# Substitutions in a minibinder against a Desulfosporosinus protein

The target is a C_GCAxxG_C_C family protein from Desulfosporosinus.

Target sequence: MKEINVPTIGVQGLSGPDIAREAMQRGLNCCESVLTAANEVWNLKLSSDLFFAAKLFKEGMGNGCTCGALVGIVLASGVIRERYGLPEDEDLAKRLHSSFKQEYKSSCCAVLRKKQSFFDRISKKGCIRVTEGATAILVKEWENLQPLNEKTT

Starting binder: SNARPLELLELFRRFLIEEGLAQNFDLKLLDEMIEKFRNGEPDEEDYREIEQFPKDLKKYMEENRHKFARHPEIAERQREIIEELENQ

Every structure and effect on binding described here comes from computation, not experiment.

## Round 1

What do Phe25→Arg and Leu29→Glu, both in the binder's second helix, do to the starting design?

Predicted affinity rises, and this variant becomes the parent, the best design so far. The binder repositions. Phe25 lay against target Ile122 and Ser123, whereas Arg25 reaches target Glu59 and the like-charged Arg113. Leu29 touched target Phe118, Arg121 and Ile122, whereas Glu29 forms salt bridges with target Arg113 and Arg121. Charge pairing plausibly helps, though neither substitution is tested alone.

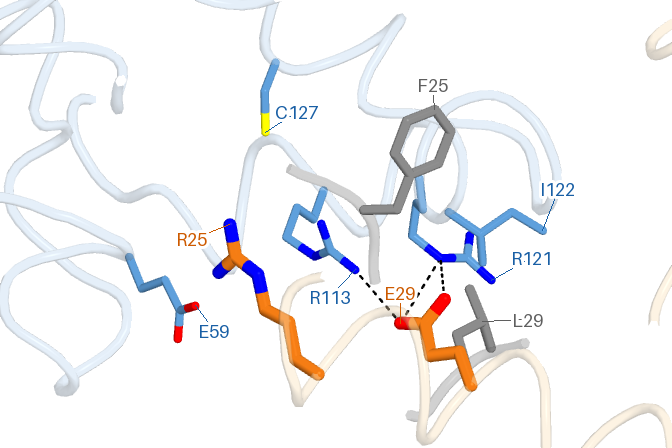
Leu29→Glu and Phe25→Arg appear near target Glu59, Arg113 and Arg121, with the old binder overlaid on the new pose (old side chains gray, new orange, target blue). Only one of the repeated predictions is pictured each time, with dashes for its possible hydrogen bonds; only those that persist from model to model count as bonds in the text.

## Round 2

How does the parent respond to Leu30→Pro and Leu57→Gly?

Predicted affinity falls sharply, so the parent stays. Pro30 still meets target Ile122, and position 57 still only grazes target Phe119, but the binder moves and its Arg25 and Asp26 lose target Arg113. Proline and glycine both tend to destabilize helices, which may be the cause.

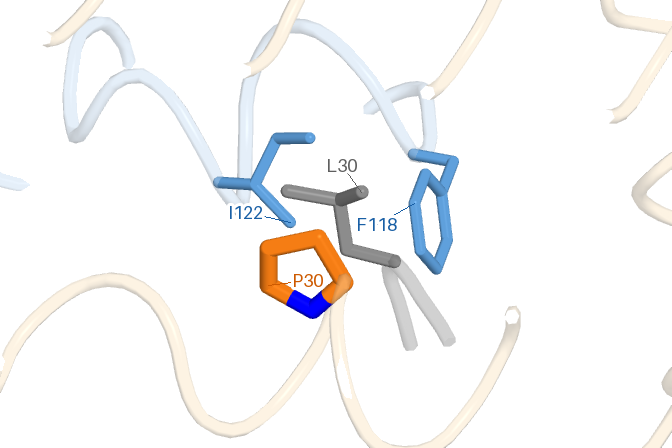
Leu30→Pro is shown with target Phe118 and Ile122.

## Round 3

What follows from Leu9→Ala in the first helix and Glu49→Lys in the third?

Predicted affinity is far lower, and both are dropped. Leu9 and Glu49 each rested against target Phe118, but the variant cannot be placed reliably. Alanine offers less hydrophobic surface and lysine adds positive charge near a basic patch, so either could be responsible.

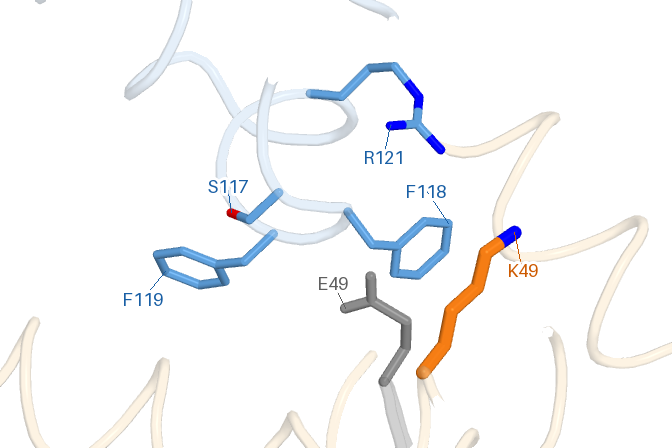
Glu49→Lys is shown with target Ser117, Phe118, Phe119 and Arg121.

## Round 4

Where do Phe12→His and Arg25→Glu take the design?

They send predicted affinity down steeply, leaving the parent in place. Phe12 sat against target Phe119, Ile122 and Ser123, while the more polar histidine only brushes the first two. Glu25 puts a negative charge beside target Glu59. Poorer packing and repulsion probably both contribute.

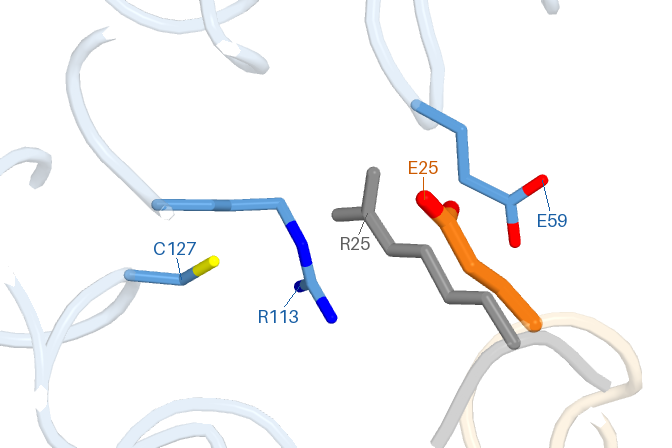
Arg25→Glu is shown with target Glu59, Arg113 and Cys127.

## Round 5

What happens with Asp26→Gln and Leu30→Met in the second helix?

Predicted affinity is higher, and both carry forward. Asp26 had a salt bridge with target Arg113. The longer, neutral Gln26 instead hydrogen-bonds to the backbone of target Ile122 and touches target Lys124. Met30 keeps leucine's contact with target Ile122. Binder Arg25 also gains a salt bridge and a hydrogen bond with target Glu59, so the benefit may be partly indirect.

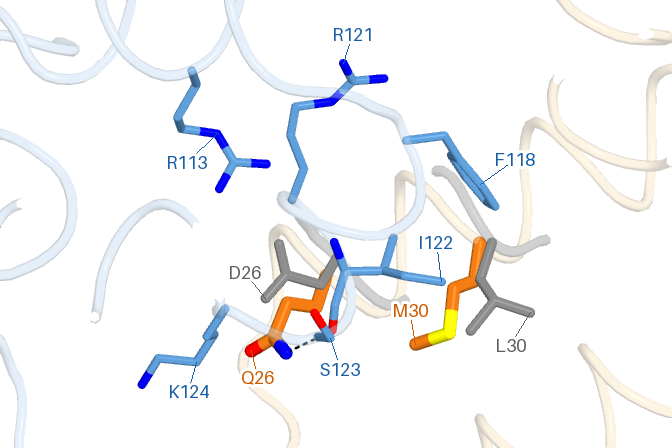
Asp26→Gln and Leu30→Met are shown with target Arg113, Ile122 and Lys124.

## Round 6

How do Phe12→Leu, Glu63→His and Lys67→Arg fare together?

Predicted affinity falls, and the parent is kept. Leu12 retains target Phe119 but loses Ile122 and Ser123. His63 gives up glutamate's salt bridge with target Lys125. Arg67 hydrogen-bonds to the backbone of target Gln25, which lysine only skimmed, but this apparently cannot cover the losses.

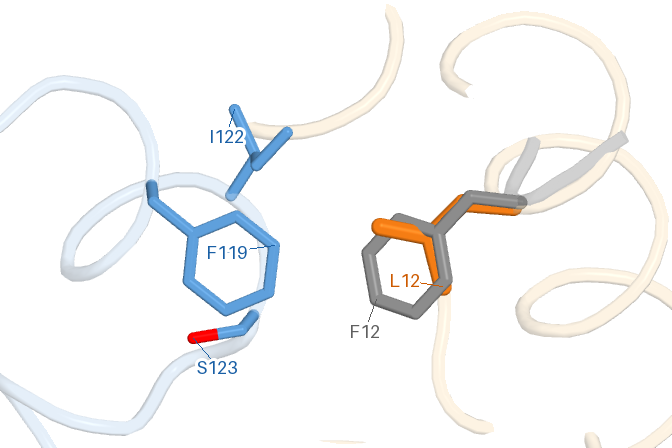
Phe12→Leu is shown with target Phe119, Ile122 and Ser123.

## Round 7

What is the effect of Glu29→Tyr with Tyr60→His?

Predicted affinity is lower, so neither is retained. Tyr29 leans on target Arg121 but cannot reproduce glutamate's salt bridges to that residue and target Arg113. In the third helix, His60 loses target Ser123 while adding a hydrogen bond to target Lys125. The missing negative charge is a likely cost.

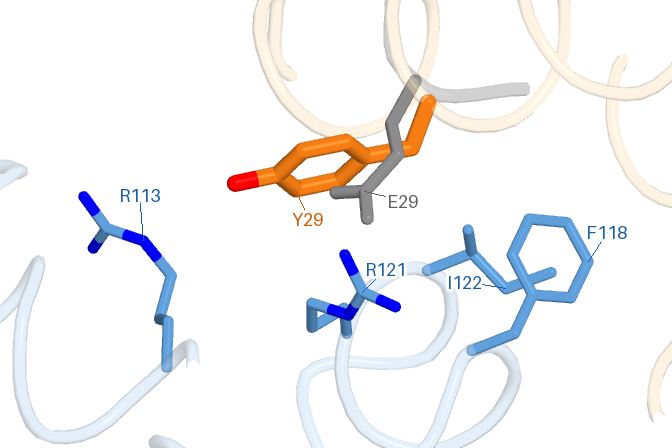
Glu29→Tyr is shown with target Arg113, Phe118, Arg121 and Ile122.

## Round 8

And if the same positions take Glu29→Val and Tyr60→Phe?

Again predicted affinity falls, and the parent stands. Phe60 preserves tyrosine's contacts with target Phe119, Ser123 and Lys125. Val29 still touches target Phe118 and Ile122 but forms no salt bridge. With position 60 so little disturbed, suspicion rests mainly on the loss of the acid at 29.

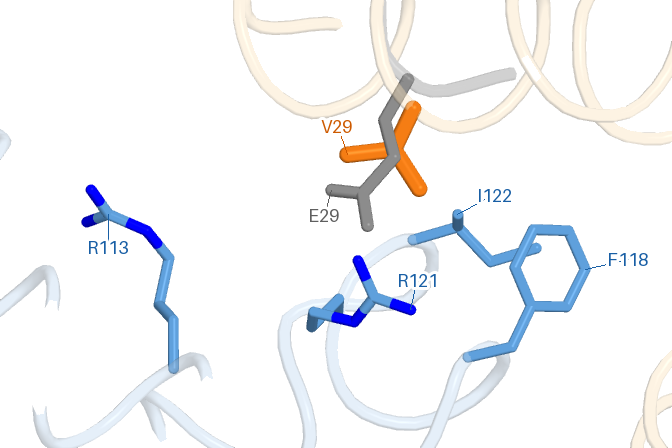
Glu29→Val is shown with target Arg113, Phe118, Arg121 and Ile122.

## Round 9

What comes of combining Gly20→Trp, Arg25→Phe and Tyr60→Phe?

The combination lowers predicted affinity and is set aside. Loop position 20 makes no lasting contact with either side chain. The binder settles differently, with Phe25 back against target Ile122 and Ser123 and Phe60 keeping only target Phe119. Losing arginine's pairing with target Glu59 probably matters.

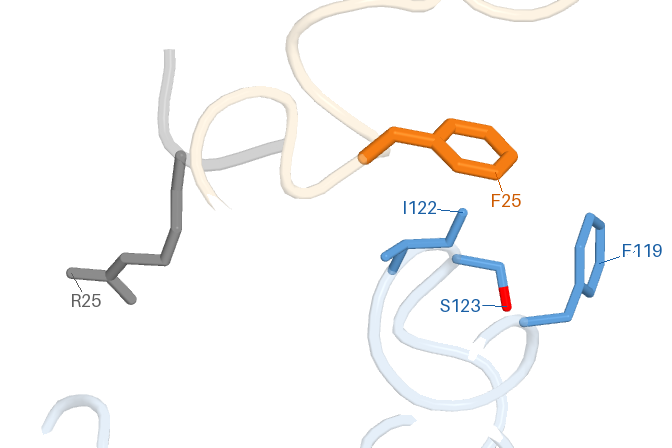
Arg25→Phe is shown with target Phe119, Ile122 and Ser123, with the old binder overlaid on the new pose.

## Round 10

How does the design change with Gln23→Ser, Glu49→Asp and Leu57→Met?

Predicted affinity rises, making this the new parent. Loop position 23 remains at the fringe of target Glu59 and Lys124, and position 57 at the fringe of target Phe119. The shorter Asp49 still touches target Phe118 but loses a hydrogen bond to its backbone. Binder Glu29 also loses its salt bridge with target Arg113. These contacts do not explain the gain.

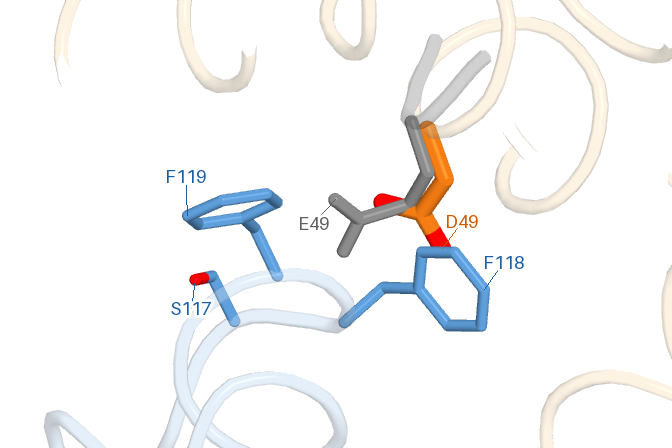
Glu49→Asp is shown with target Ser117, Phe118 and Phe119.

## Round 11

What do Phe12→Met, Leu21→Phe and Glu63→Ile bring?

They bring lower predicted affinity, and the parent remains. Met12 keeps target Ile122 and Ser123 and adds Phe119, while Phe21 reaches from its loop to rest on target Arg26 and Gly27. Ile63, however, loses the salt bridge with target Lys125, which may outweigh the added packing.

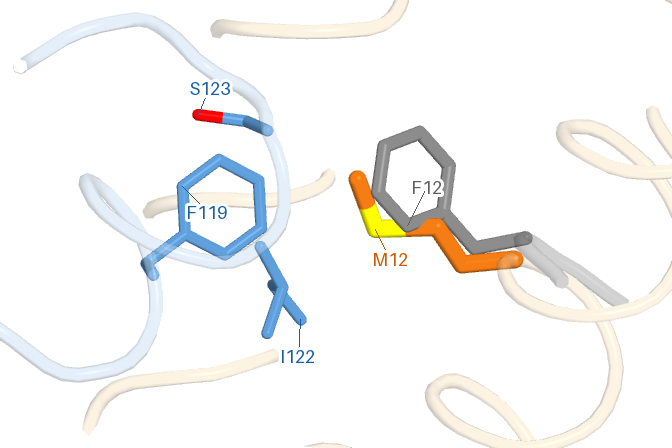
Phe12→Met is shown with target Phe119, Ile122 and Ser123.

## Round 12

How are Phe12→Ile and Leu21→Val tolerated?

Predicted affinity falls a long way, and both are discarded. Position 21 is peripheral before and after. Ile12 loses target Ser123 and only grazes Ile122, suggesting that a short, branched side chain cannot span the gap the ring filled.

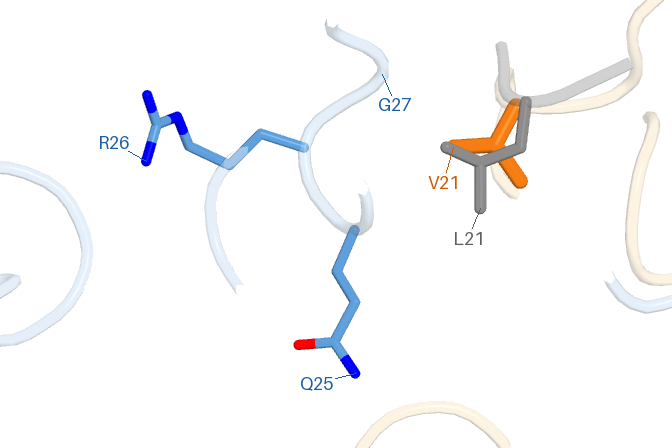
Leu21→Val is shown with target Gln25, Arg26 and Gly27.

## Round 13

What results from Leu9→Ala paired with Gln26→Phe?

Predicted affinity is much lower, so the parent is unchanged. Ala9 no longer reaches target Phe118. Phe26 lies against target Arg113 and Lys124, but its ring cannot make glutamine's hydrogen bond to the backbone of target Ile122. Binder Arg25 also loses its salt bridge with target Glu59. Both rounds containing Ala9 fare badly, though neither isolates it.

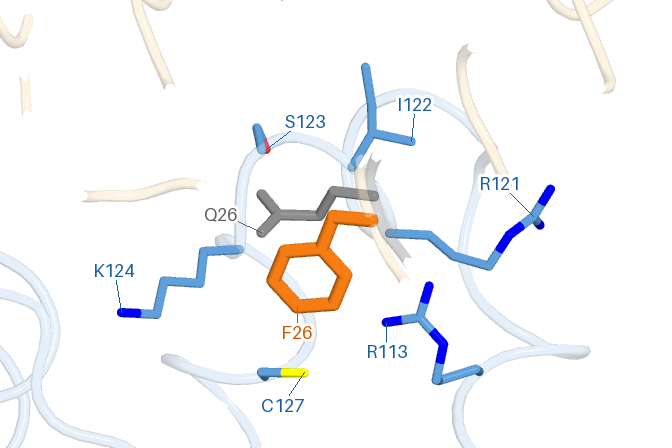
Gln26→Phe is shown with target Arg113, Ile122 and Lys124.

## Round 14

What happens when the third helix takes Asp49→Ala and Glu63→Leu?

Predicted affinity falls, and the parent is retained. Ala49 still touches target Phe118, but Leu63 cannot pair with target Lys125. Histidine, isoleucine and leucine at 63 have each lost this salt bridge in variants with lower predicted affinity, which suggests the acid is useful.

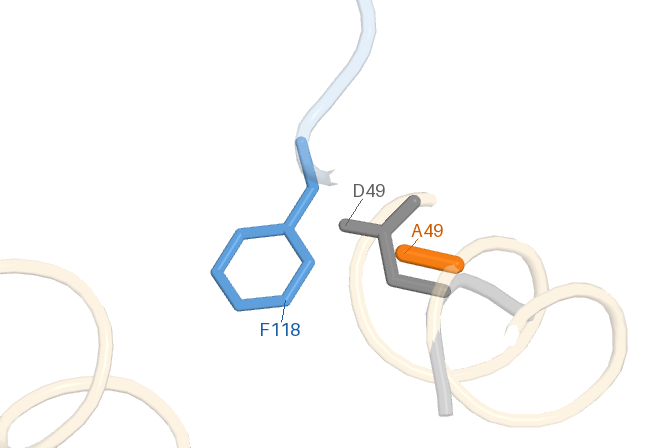
Asp49→Ala is shown with target Phe118.

## Round 15

Where do Glu29→Arg, Asp49→Leu and Met57→Ile lead?

Predicted affinity drops heavily, and none is kept. The variant has no trustworthy placement, so its contacts are unknown. In the parent, Glu29 pairs with target Arg121, Asp49 touches target Phe118 and Met57 is marginal. Arginine at 29 would face a like charge, a plausible source of disruption.

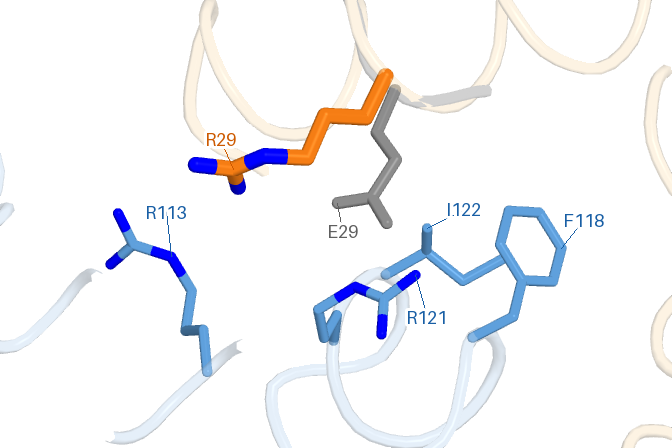
Glu29→Arg is shown with target Arg113, Phe118, Arg121 and Ile122, with the variant overlaid on the parent's pose.

## Round 16

What is the outcome of Phe12→Ile with Asp56→Asn?

Predicted affinity is far lower, and the parent holds. Asn56 touches target Phe119 as aspartate did, while Ile12 again loses target Ser123 and most of its contact with Ile122. The binder also moves. Steep falls with different partners implicate Ile12, although removing the charge at 56 could contribute.

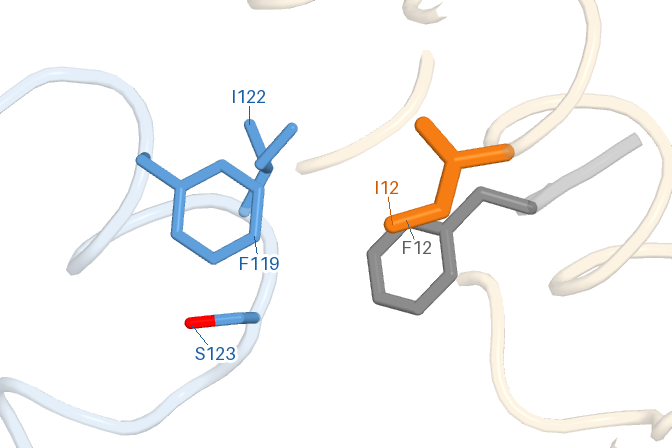
Phe12→Ile is shown with target Phe119, Ile122 and Ser123.

## The best design

The best design comes from round 10 and includes the substitutions of rounds 1 and 5. Its predicted affinity is far higher than the starting binder's, and its interface is modelled with confidence.

Final binder: SNARPLELLELFRRFLIEEGLASNRQLKEMDEMIEKFRNGEPDEEDYRDIEQFPKDMKKYMEENRHKFARHPEIAERQREIIEELENQ

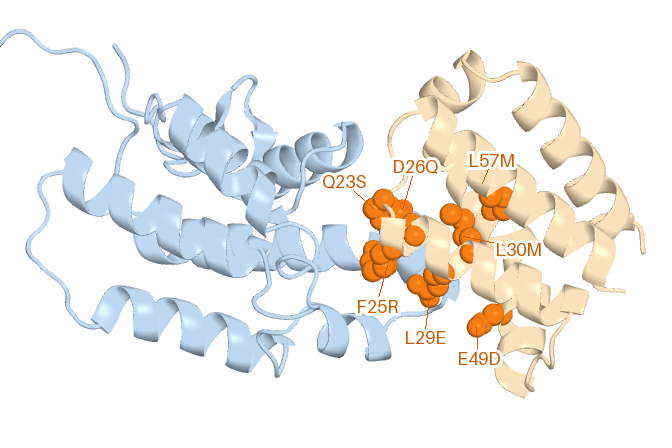
The final complex shows the target in pale blue, the binder in pale orange and the side chains that differ from the start as orange spheres.

## What this target wants

The predictions favor hydrophobic cover over target Phe118, Phe119 and Ile122. Binder Leu9 and Met33 meet the first, Phe53 and Tyr60 the second, and Phe12 and Met30 the third. Positions 33 and 53 were never varied, so their preferences are unknown.

Around this patch, they favor matched polar partners: binder Arg25 for target Glu59, binder Glu29 for target Arg121, binder Glu63 for target Lys125, and binder Gln26 for the backbone of target Ile122. Both improved and starting designs keep an acid at binder position 49.

They disfavor shrinking binder Leu9, replacing Phe12 (especially with isoleucine or histidine), removing or reversing the charges at 25, 29 and 63, and putting proline or glycine into the contact helices. Because substitutions always came in groups, each preference remains an inference.